The target is a helix-turn-helix transcriptional regulator from an unclassified Polynucleobacter.

Target sequence: MTIKSRNVTSEELQGYKRPKAVCAQYPISPASLWRKVKNGSFPKPVKLSEGITAFKILDLAEWEKDPLNYKAKP

Starting nanobody, numbered sequentially along the chain: QVQLVESGGGLVQAGDSLRLSCAASGLTYSILAMGWFRQAPGREREFVASILWLTGVAYGTDSVKGRFAISRDNAKNTMYLQMNSLKPEDTAVYYCAARTLSSTGREYQYWGQGTQVTVSS

Computed backbone of the complex, before any changes:
């Protein structure tokens, strides 16, 4: 049995964060965010529906472990 | 300038609960993760639990699994550790630590002064 934060469930681990929330947290500009996505130093987003782009929480968690050495999968 | 301040420690009986808090202030960079470490007299400091700040994903050492829960409040820059079913073996000074986006690797750069938790049998 792992210590789970009481606060993270399997549904939360399958959740998403919108680009605006990501930029607000670390304050980085949208231009910087998309540059990192393009060059593979940040996770690629997914399209949830027309006009809605977001990042999977599990992908963001992997990036958060070691941002400087993160490499996105092809 | 950066300060991490722990609170909530104390003397309790085995089986009791305590909730620790750690408030961060003076940060120049966004929090990437925060964690709890503990050190008993004559022992090396050991990892207890940590939480990734944006996602809320948490990790913990085996000895506290099922008994301790970590959480955070992004708006207050505050991390919490709920400690249930406390055992005498949990007696230690508990330290709050933080990693910011400017850090390299997985190292924690900022540390609190610690709060004493004593669990009597």
């Amino acid at each position: 049995m792992t210590i789970k934060s009481r606060n993270v469930t399997s549904e939360e681990l399958q959740g998403y964060k919108r680009p605006k929330a990501v930029c607000a947290q670390y304050p980085i500009s949208p231009a910087s965010l998309w540059r990192k996505v393009k060059n593979g130093s940040f996770p690629k987003p997914v399209k949830l529906s027309e006009g809605i782009t977001a990042f999977k929480i599990l992908d963001l968690a992997e990036w958060e472990k070691d941002p400087l050495n993160y490499k996105a999968k092809p | 300038q950066v300060q991490l301040v722990e609170s909530g420690g104390g003397l309790v009986q085995a089986g009791d609960s305590l909730r620790l808090s750690c408030a961060a202030s003076g940060l120049t960079y966004s929090i990437l993760a925060m964690g709890w470490f503990r050190q008993a007299p004559g022992r090396e400091r050991e990892f207890v639990a940590s939480i990734l700040w944006l996602t809320g994903v948490a990790y913990g050492t085996d000895s506290v699994k099922g008994r301790f829960a970590i959480s955070r409040d992004n708006a207050k820059n505050t991390m919490y550790l709920q400690m249930n079913s406390l055992k005498p073996e949990d007696t230690a000074v508990y330290y709050c630590a933080a990693r910011t986006l400017s850090s390299t690797g997985r190292e924690y750069q900022y540390w609190g002064q610690g709060t004493q938790v004593t669990v009597s049998s």

All structures and binding effects described here come from computation, not measurement.

Once Thr55Leu+Gly56Asp+Thr104His is introduced, the nanobody becomes a weaker predicted binder than the starting design. The first two mutations add bulk and a negative charge to CDR2, and the third puts a ring in CDR3. Neither design can be placed on the target with confidence, so contacts cannot explain the loss. The starting design stays.

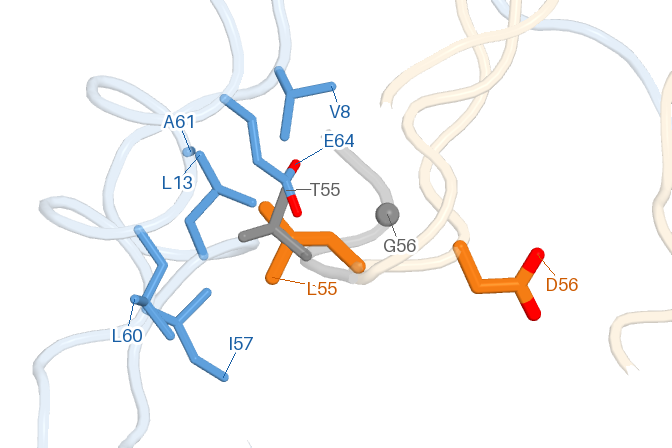
Thr55Leu and Gly56Asp, with old side chains in gray, new ones in orange and target residues, including Ile57, Leu60 and Glu64, in blue. In every panel, a dashed line is a polar contact in that particular model; the text counts only contacts that most of the models share.

As a mutant of the starting design, Tyr29Asn+Ser30Asn+Thr104Asn is predicted to be a stronger binder, and it becomes the best design so far. A defined pose now appears. In CDR1, Asn29 brushes the target from Ala24 to Pro27 and Asn30 grazes target Gln25, while Asn104 in CDR3 just reaches target Leu68. These contacts are light, and this mutant alone cannot tell us which asparagine matters.

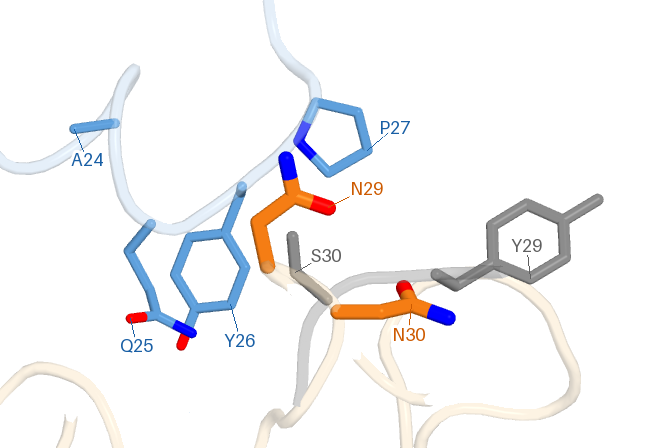
Tyr29Asn and Ser30Asn beside target Ala24, Gln25, Tyr26 and Pro27.

Gly56Asp+Arg99His makes the nanobody bind far worse in the prediction, and it is dropped. Gly56 in CDR2 only skims target Ser5 and Val8, but Arg99 in CDR3 hydrogen-bonds to the backbone of target Glu64 and Lys65. The mutant has no reliable pose. Histidine may be too short to reach that backbone, although the aspartate could share the blame.

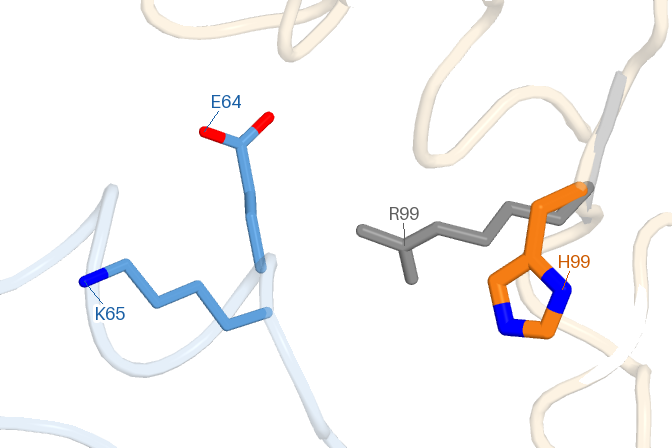
Arg99His laid onto the earlier design's pose, with target Glu64 and Lys65.

Carrying Arg99Asn alone, the nanobody is severely impaired in predicted binding relative to the best design so far. The pose again becomes uncertain, and this time the loss belongs to position 99. Asparagine can donate hydrogen bonds, but it probably lacks the reach and positive charge that suit arginine to the target's backbone carbonyls at the end of a helix. Arg99 stays.

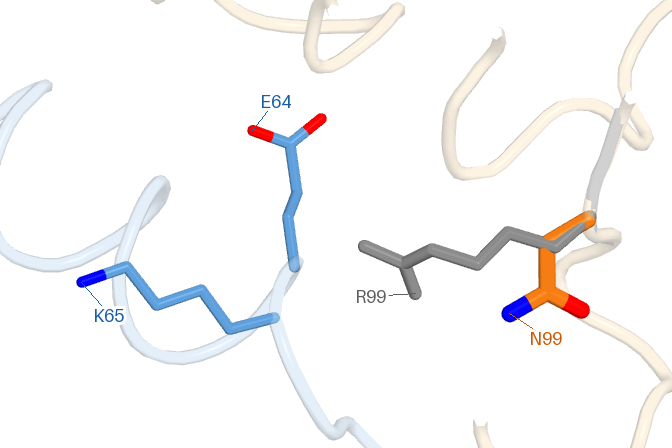
Arg99Asn superimposed on the earlier pose, next to target Glu64 and Lys65.

With Leu32Ala, the prediction is that the nanobody binds about the same. Leu32 in CDR1 rests against target Tyr26, Glu64 and Pro67, which alanine hardly reaches. Binder Ile31 switches its backbone hydrogen bond from target Gln25 to Tyr26, binder Leu54 gains packing against target Leu60, and binder Thr55 gains a backbone hydrogen bond to target Glu64, while binder Arg106 leaves target Asp66. Gains and losses seem to cancel, and the mutant is not kept.

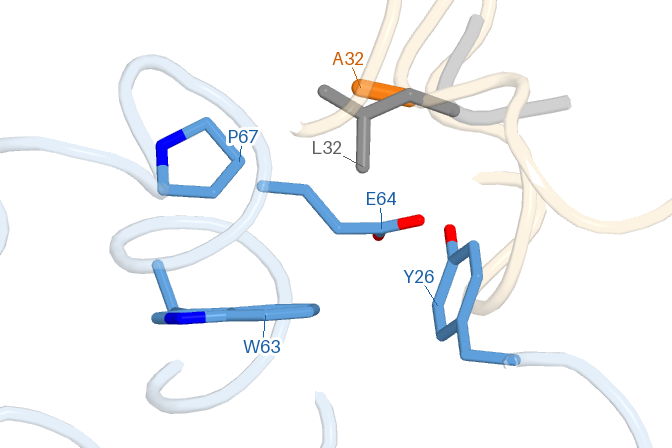
Leu32Ala among target Tyr26, Trp63, Glu64 and Pro67.

After Asn29Tyr, modelled binding moves downward from the best design so far. The restored tyrosine only grazes target Pro27, whereas asparagine lies lightly along Ala24 to Pro27, and binder Val57 loses its packing against target Leu13. A small polar side chain apparently fits this edge better. Asn29 stays, and the reversal suggests that it contributes to the gain from the three asparagines.

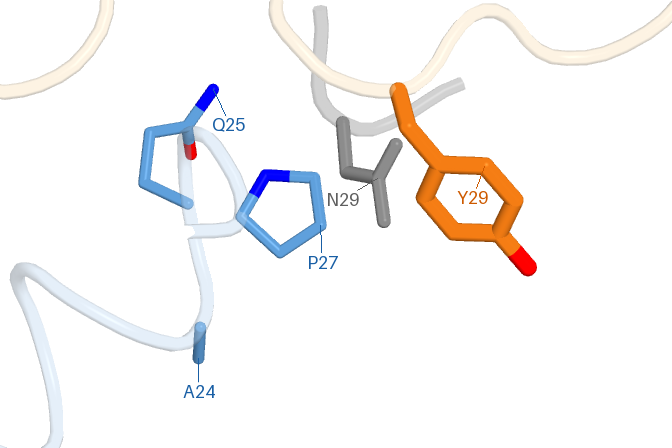
Asn29Tyr near target Ala24, Gln25 and Pro27.

Once Arg99Asn+Leu101Ile is in place, the nanobody is expected to be a much weaker binder. Leu101 in CDR3 normally nestles against target Tyr26, Trp63 and Pro67, a patch of rings well suited to an aliphatic side chain. The mutant cannot be placed reliably and is discarded. Since Arg99Asn is so damaging by itself, we learn little about the isoleucine.

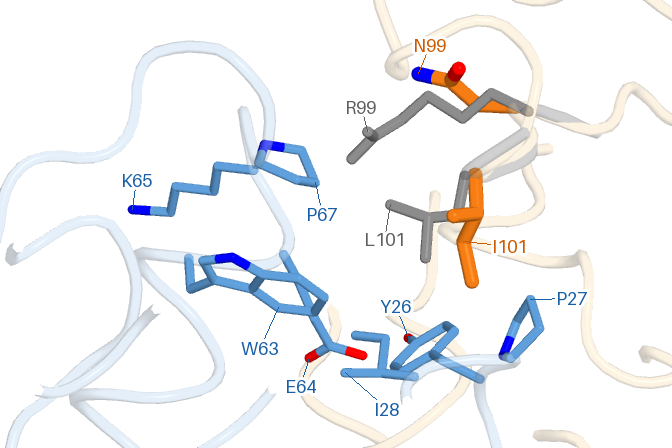
Arg99Asn and Leu101Ile laid onto the earlier pose, with target residues including Tyr26, Trp63, Glu64 and Pro67.

As a mutant of the best design so far, Gly56Lys is computed to be about as effective a binder. Glycine's faint contact with target Ser5 and Val8 disappears, and the lysine finds no consistent partner. It presumably points into solvent, where its length and charge cost little and earn little. The lysine is not carried forward.

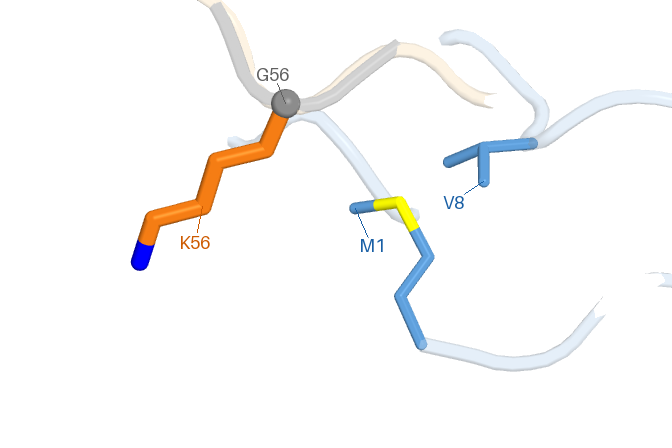
Gly56Lys with target Met1 and Val8.

Thr55Tyr makes predicted binding far worse. Thr55 in CDR2 fits against target Ile57, Leu60, Ala61 and Glu64 along a helix face, and it also hydrogen-bonds to Glu64. Threonine offers both a methyl and a hydroxyl in very little space. With tyrosine no dependable pose remains, most likely because the ring cannot fit so close to the helix. Thr55 is retained.

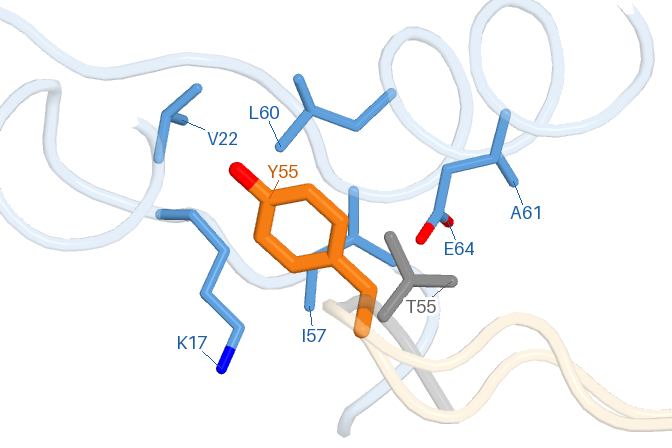
Thr55Tyr overlaid on the earlier pose, with target residues including Ile57, Leu60, Ala61 and Glu64.

Carrying Leu52Lys, the nanobody is greatly impaired in modelled binding. Leu52 in CDR2 lies against target Ala61 and Glu64. A lysine might look like a partner for that glutamate, but the mutant has no convincing pose. The position probably needs nonpolar packing against the helix, where a partly buried charge would be costly. The leucine stays.

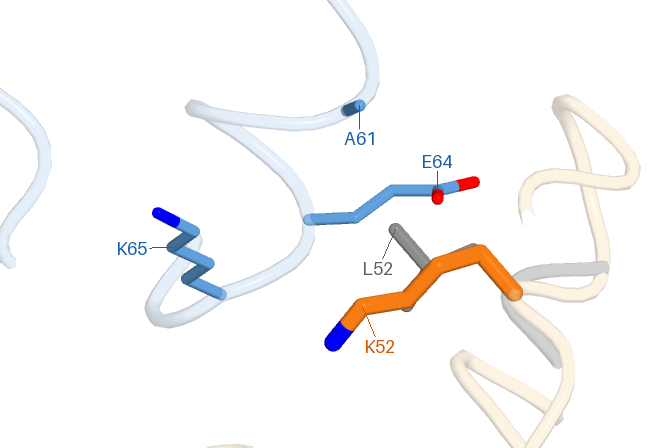
Leu52Lys beside target Ala61, Glu64 and Lys65.

For Trp53Gln, the prediction is better binding, and this mutant becomes the best design so far. The large CDR2 tryptophan makes only glancing contact with target Gln25 and Glu64, whereas Gln53 hydrogen-bonds through its backbone to Glu64. Binder Thr55 adds a backbone bond to the same glutamate, and binder Arg99 and Leu101 gain packing against target Lys65 and Pro27 respectively, though binder Ile31 loses its bond to target Gln25. Removing the indole plausibly lets the loop settle around the carboxylate.

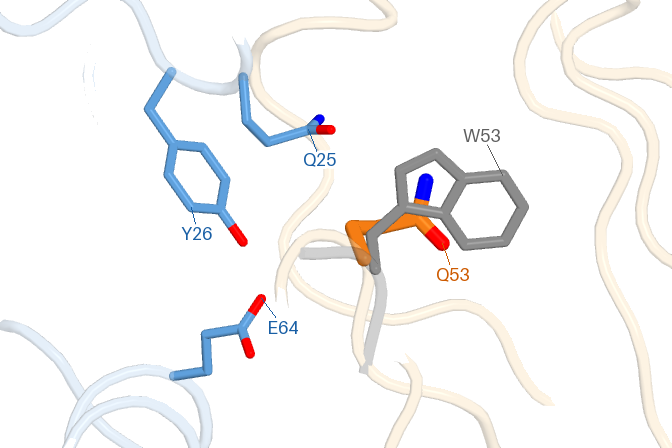
Trp53Gln with target Gln25, Tyr26 and Glu64.

After Tyr59Val+Arg99Lys, computed binding falls steeply, and the pair is rejected. Binder Tyr59 and Arg99 both lean on target Lys65, with the arginine also bonding to the target backbone. The mutant has no well-defined pose. Valine lacks the broad ring, and lysine keeps the charge without the guanidinium's spread of hydrogen-bond donors, so either mutation could be responsible.

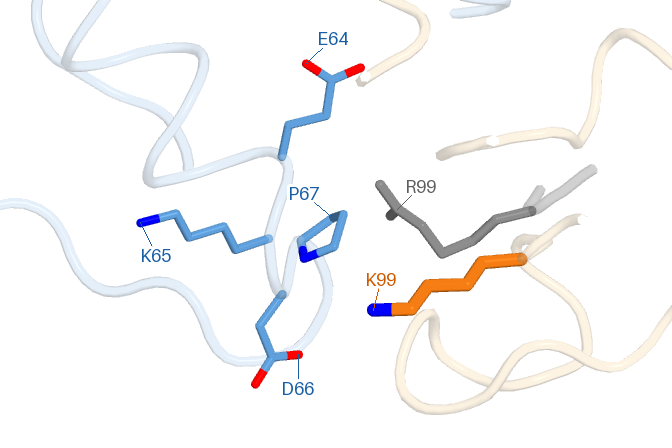
Arg99Lys near target Glu64, Lys65, Asp66 and Pro67.

Once Gly105Glu is introduced, the nanobody becomes a weaker predicted binder. Neither glycine nor glutamate at this CDR3 position holds a steady contact with the target, and binder Leu54 actually gains a backbone hydrogen bond to target Tyr26. The contacts do not explain the loss, and the mutant is set aside.

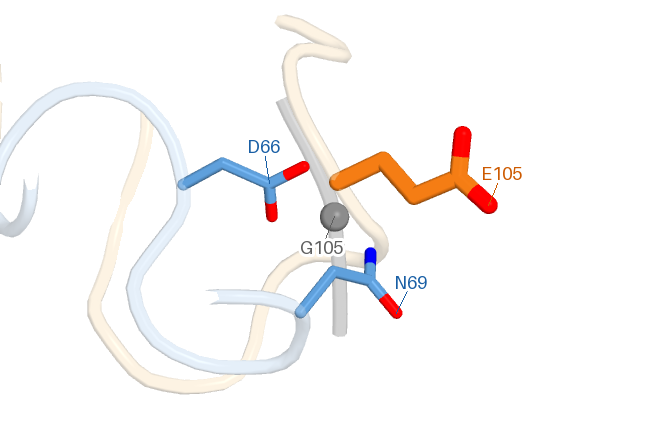
Gly105Glu with target Asp66 and Asn69.

As a mutant of the best design so far, Asn29Phe+Gln53Ser is predicted to be a far weaker binder and is not kept. Phe29 turns a light touch on target Gln25 to Pro27 into packing against Pro27. Ser53 preserves the backbone bond to target Glu64 and adds packing against target Tyr26. Nothing there accounts for the drop. It echoes the loss with tyrosine at 29, but the serine cannot be cleared.

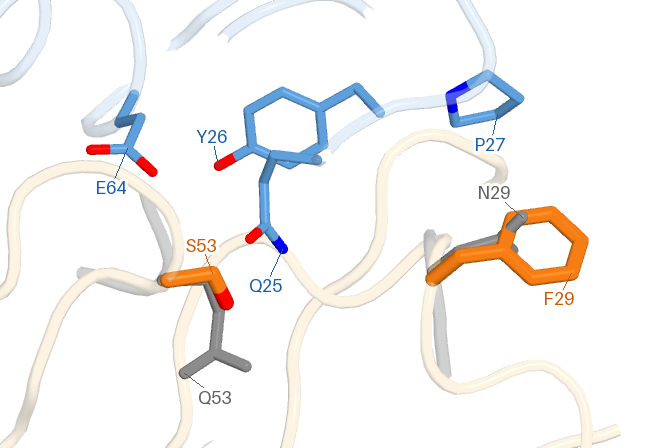
Asn29Phe and Gln53Ser beside target Gln25, Tyr26, Pro27 and Glu64.

Arg99His on its own makes the nanobody bind far worse in the calculation. Arginine bonds to the backbone of target Glu64 and Lys65 and lies against the lysine, while histidine leaves no trustworthy pose. As with asparagine, a shorter and largely neutral side chain seems unable to span the gap, so Arg99 remains.

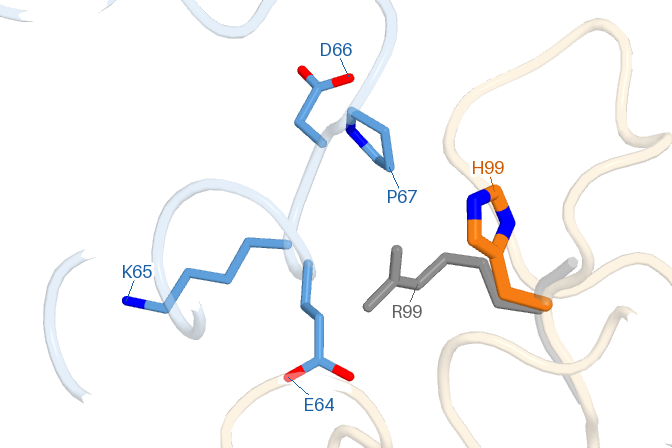
Arg99His placed on the earlier pose, with target Glu64 through Pro67.

Carrying Leu101Val, the nanobody is badly impaired in predicted binding. Leucine contacts target Tyr26, Pro27, Trp63 and Pro67, and with valine the pose becomes uncertain. Valine is also hydrophobic, but it is shorter and branches closer to the backbone, so this patch appears to demand reach and shape as well. Leu101 stays.

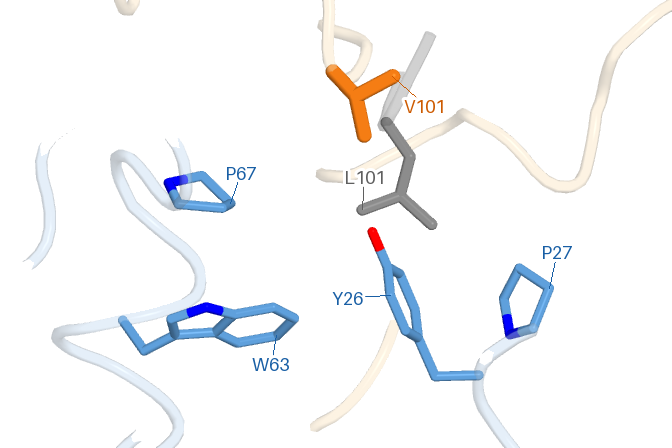
Leu101Val among target Tyr26, Pro27, Trp63 and Pro67.

With Leu32Ala+Gly56Ala, the nanobody is expected to bind better, making this the best design so far. Leu32's packing against target Tyr26, Trp63 and Pro67 gives way to light contact with Tyr26 and Glu64, and Ala56 skims target Ser5 and Val8 just as glycine does. Binder Leu101 loses target Pro27, and binder Arg106 leaves target Asp66 and sits near the like charge of target Lys65. These contacts do not explain the gain. Leu32Ala alone is neutral in the earlier Trp53 background, so neither alanine can be given the credit.

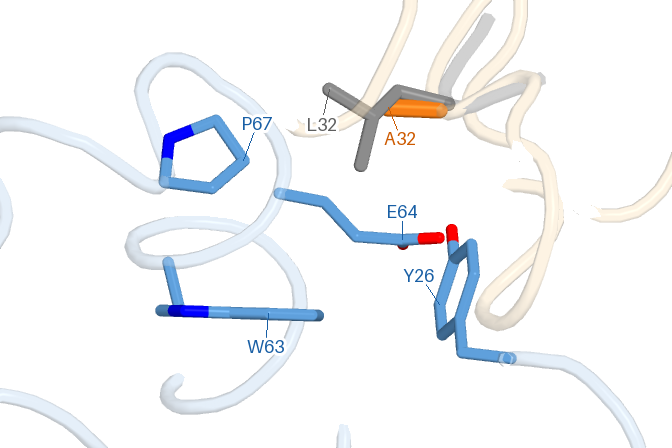
Leu32Ala with target Tyr26, Trp63, Glu64 and Pro67.

After Gly105Glu on this background, modelled binding moves sharply upward, and the mutation is kept. The pose shifts. Where Gly105 has a backbone hydrogen bond to target Asp66, Glu105 bonds backbone to backbone with target Lys65 and packs against it. Binder Asn29 and Asn30 close onto target Pro27, and binder Thr55 onto target Glu64. Binder Arg99 gives up its bond to the target Lys65 backbone, but binder Arg106 no longer crowds that lysine's charge. Relief of this repulsion, which arrives with the two alanines, may be why the same mutation now helps.

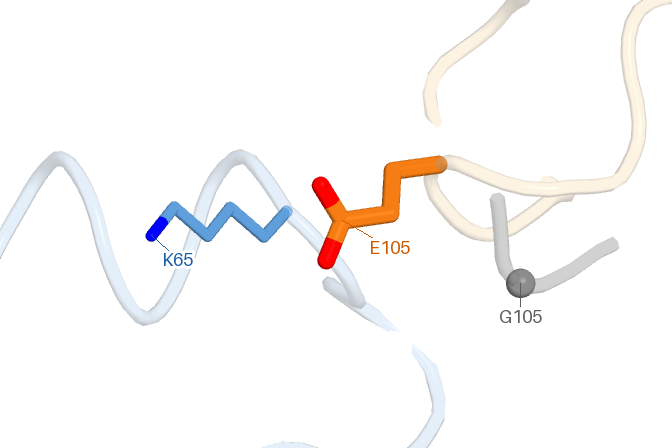
Gly105Glu beside target Lys65, with the old binder laid onto the new pose.

This mutant is the best design overall, with a confidently modelled interface and far better predicted binding than the start. It carries Tyr29Asn+Ser30Asn+Leu32Ala+Trp53Gln+Gly56Ala+Thr104Asn+Gly105Glu.

Final sequence: QVQLVESGGGLVQAGDSLRLSCAASGLTNNIAAMGWFRQAPGREREFVASILQLTAVAYGTDSVKGRFAISRDNAKNTMYLQMNSLKPEDTAVYYCAARTLSSNEREYQYWGQGTQVTVSS

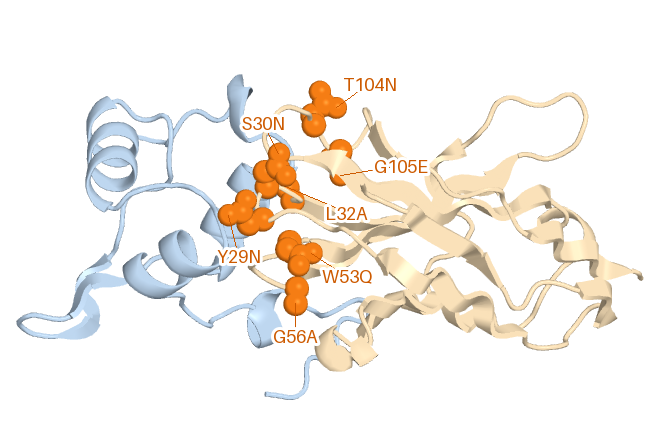
The final complex, with the target in pale blue, the binder in pale orange and side chains that differ from the start as orange spheres.

The predictions favor a binder built around target Glu64 and Lys65. In CDR2, the backbone of Gln53, Leu54 and Thr55 hydrogen-bonds to the glutamate, with glutamine preferred to tryptophan at 53. Nonpolar Leu52 and Val57 and a compact Thr55 cover the helix around target Ala61, Leu54 meets target Val22, Gln25 and Tyr26, and Tyr59 rests on target Lys65. In CDR3, they favor arginine at 99 to reach the target backbone and leucine at 101 to fill the patch formed by target Tyr26, Trp63 and Pro67. Glutamate at 105 suits target Lys65, but helps only in the design with alanines at 32 and 56. At the rim, asparagines at 29 and 30 meet target Pro27, and the one at 104 meets target Asp66.

The predictions argue against shortening the binder's side chains at 99 or 101, putting lysine at 52, or placing an aromatic ring at 55 or 29. They also show that added contacts need not bring a gain, and that a mutation is best judged in the design that will carry it.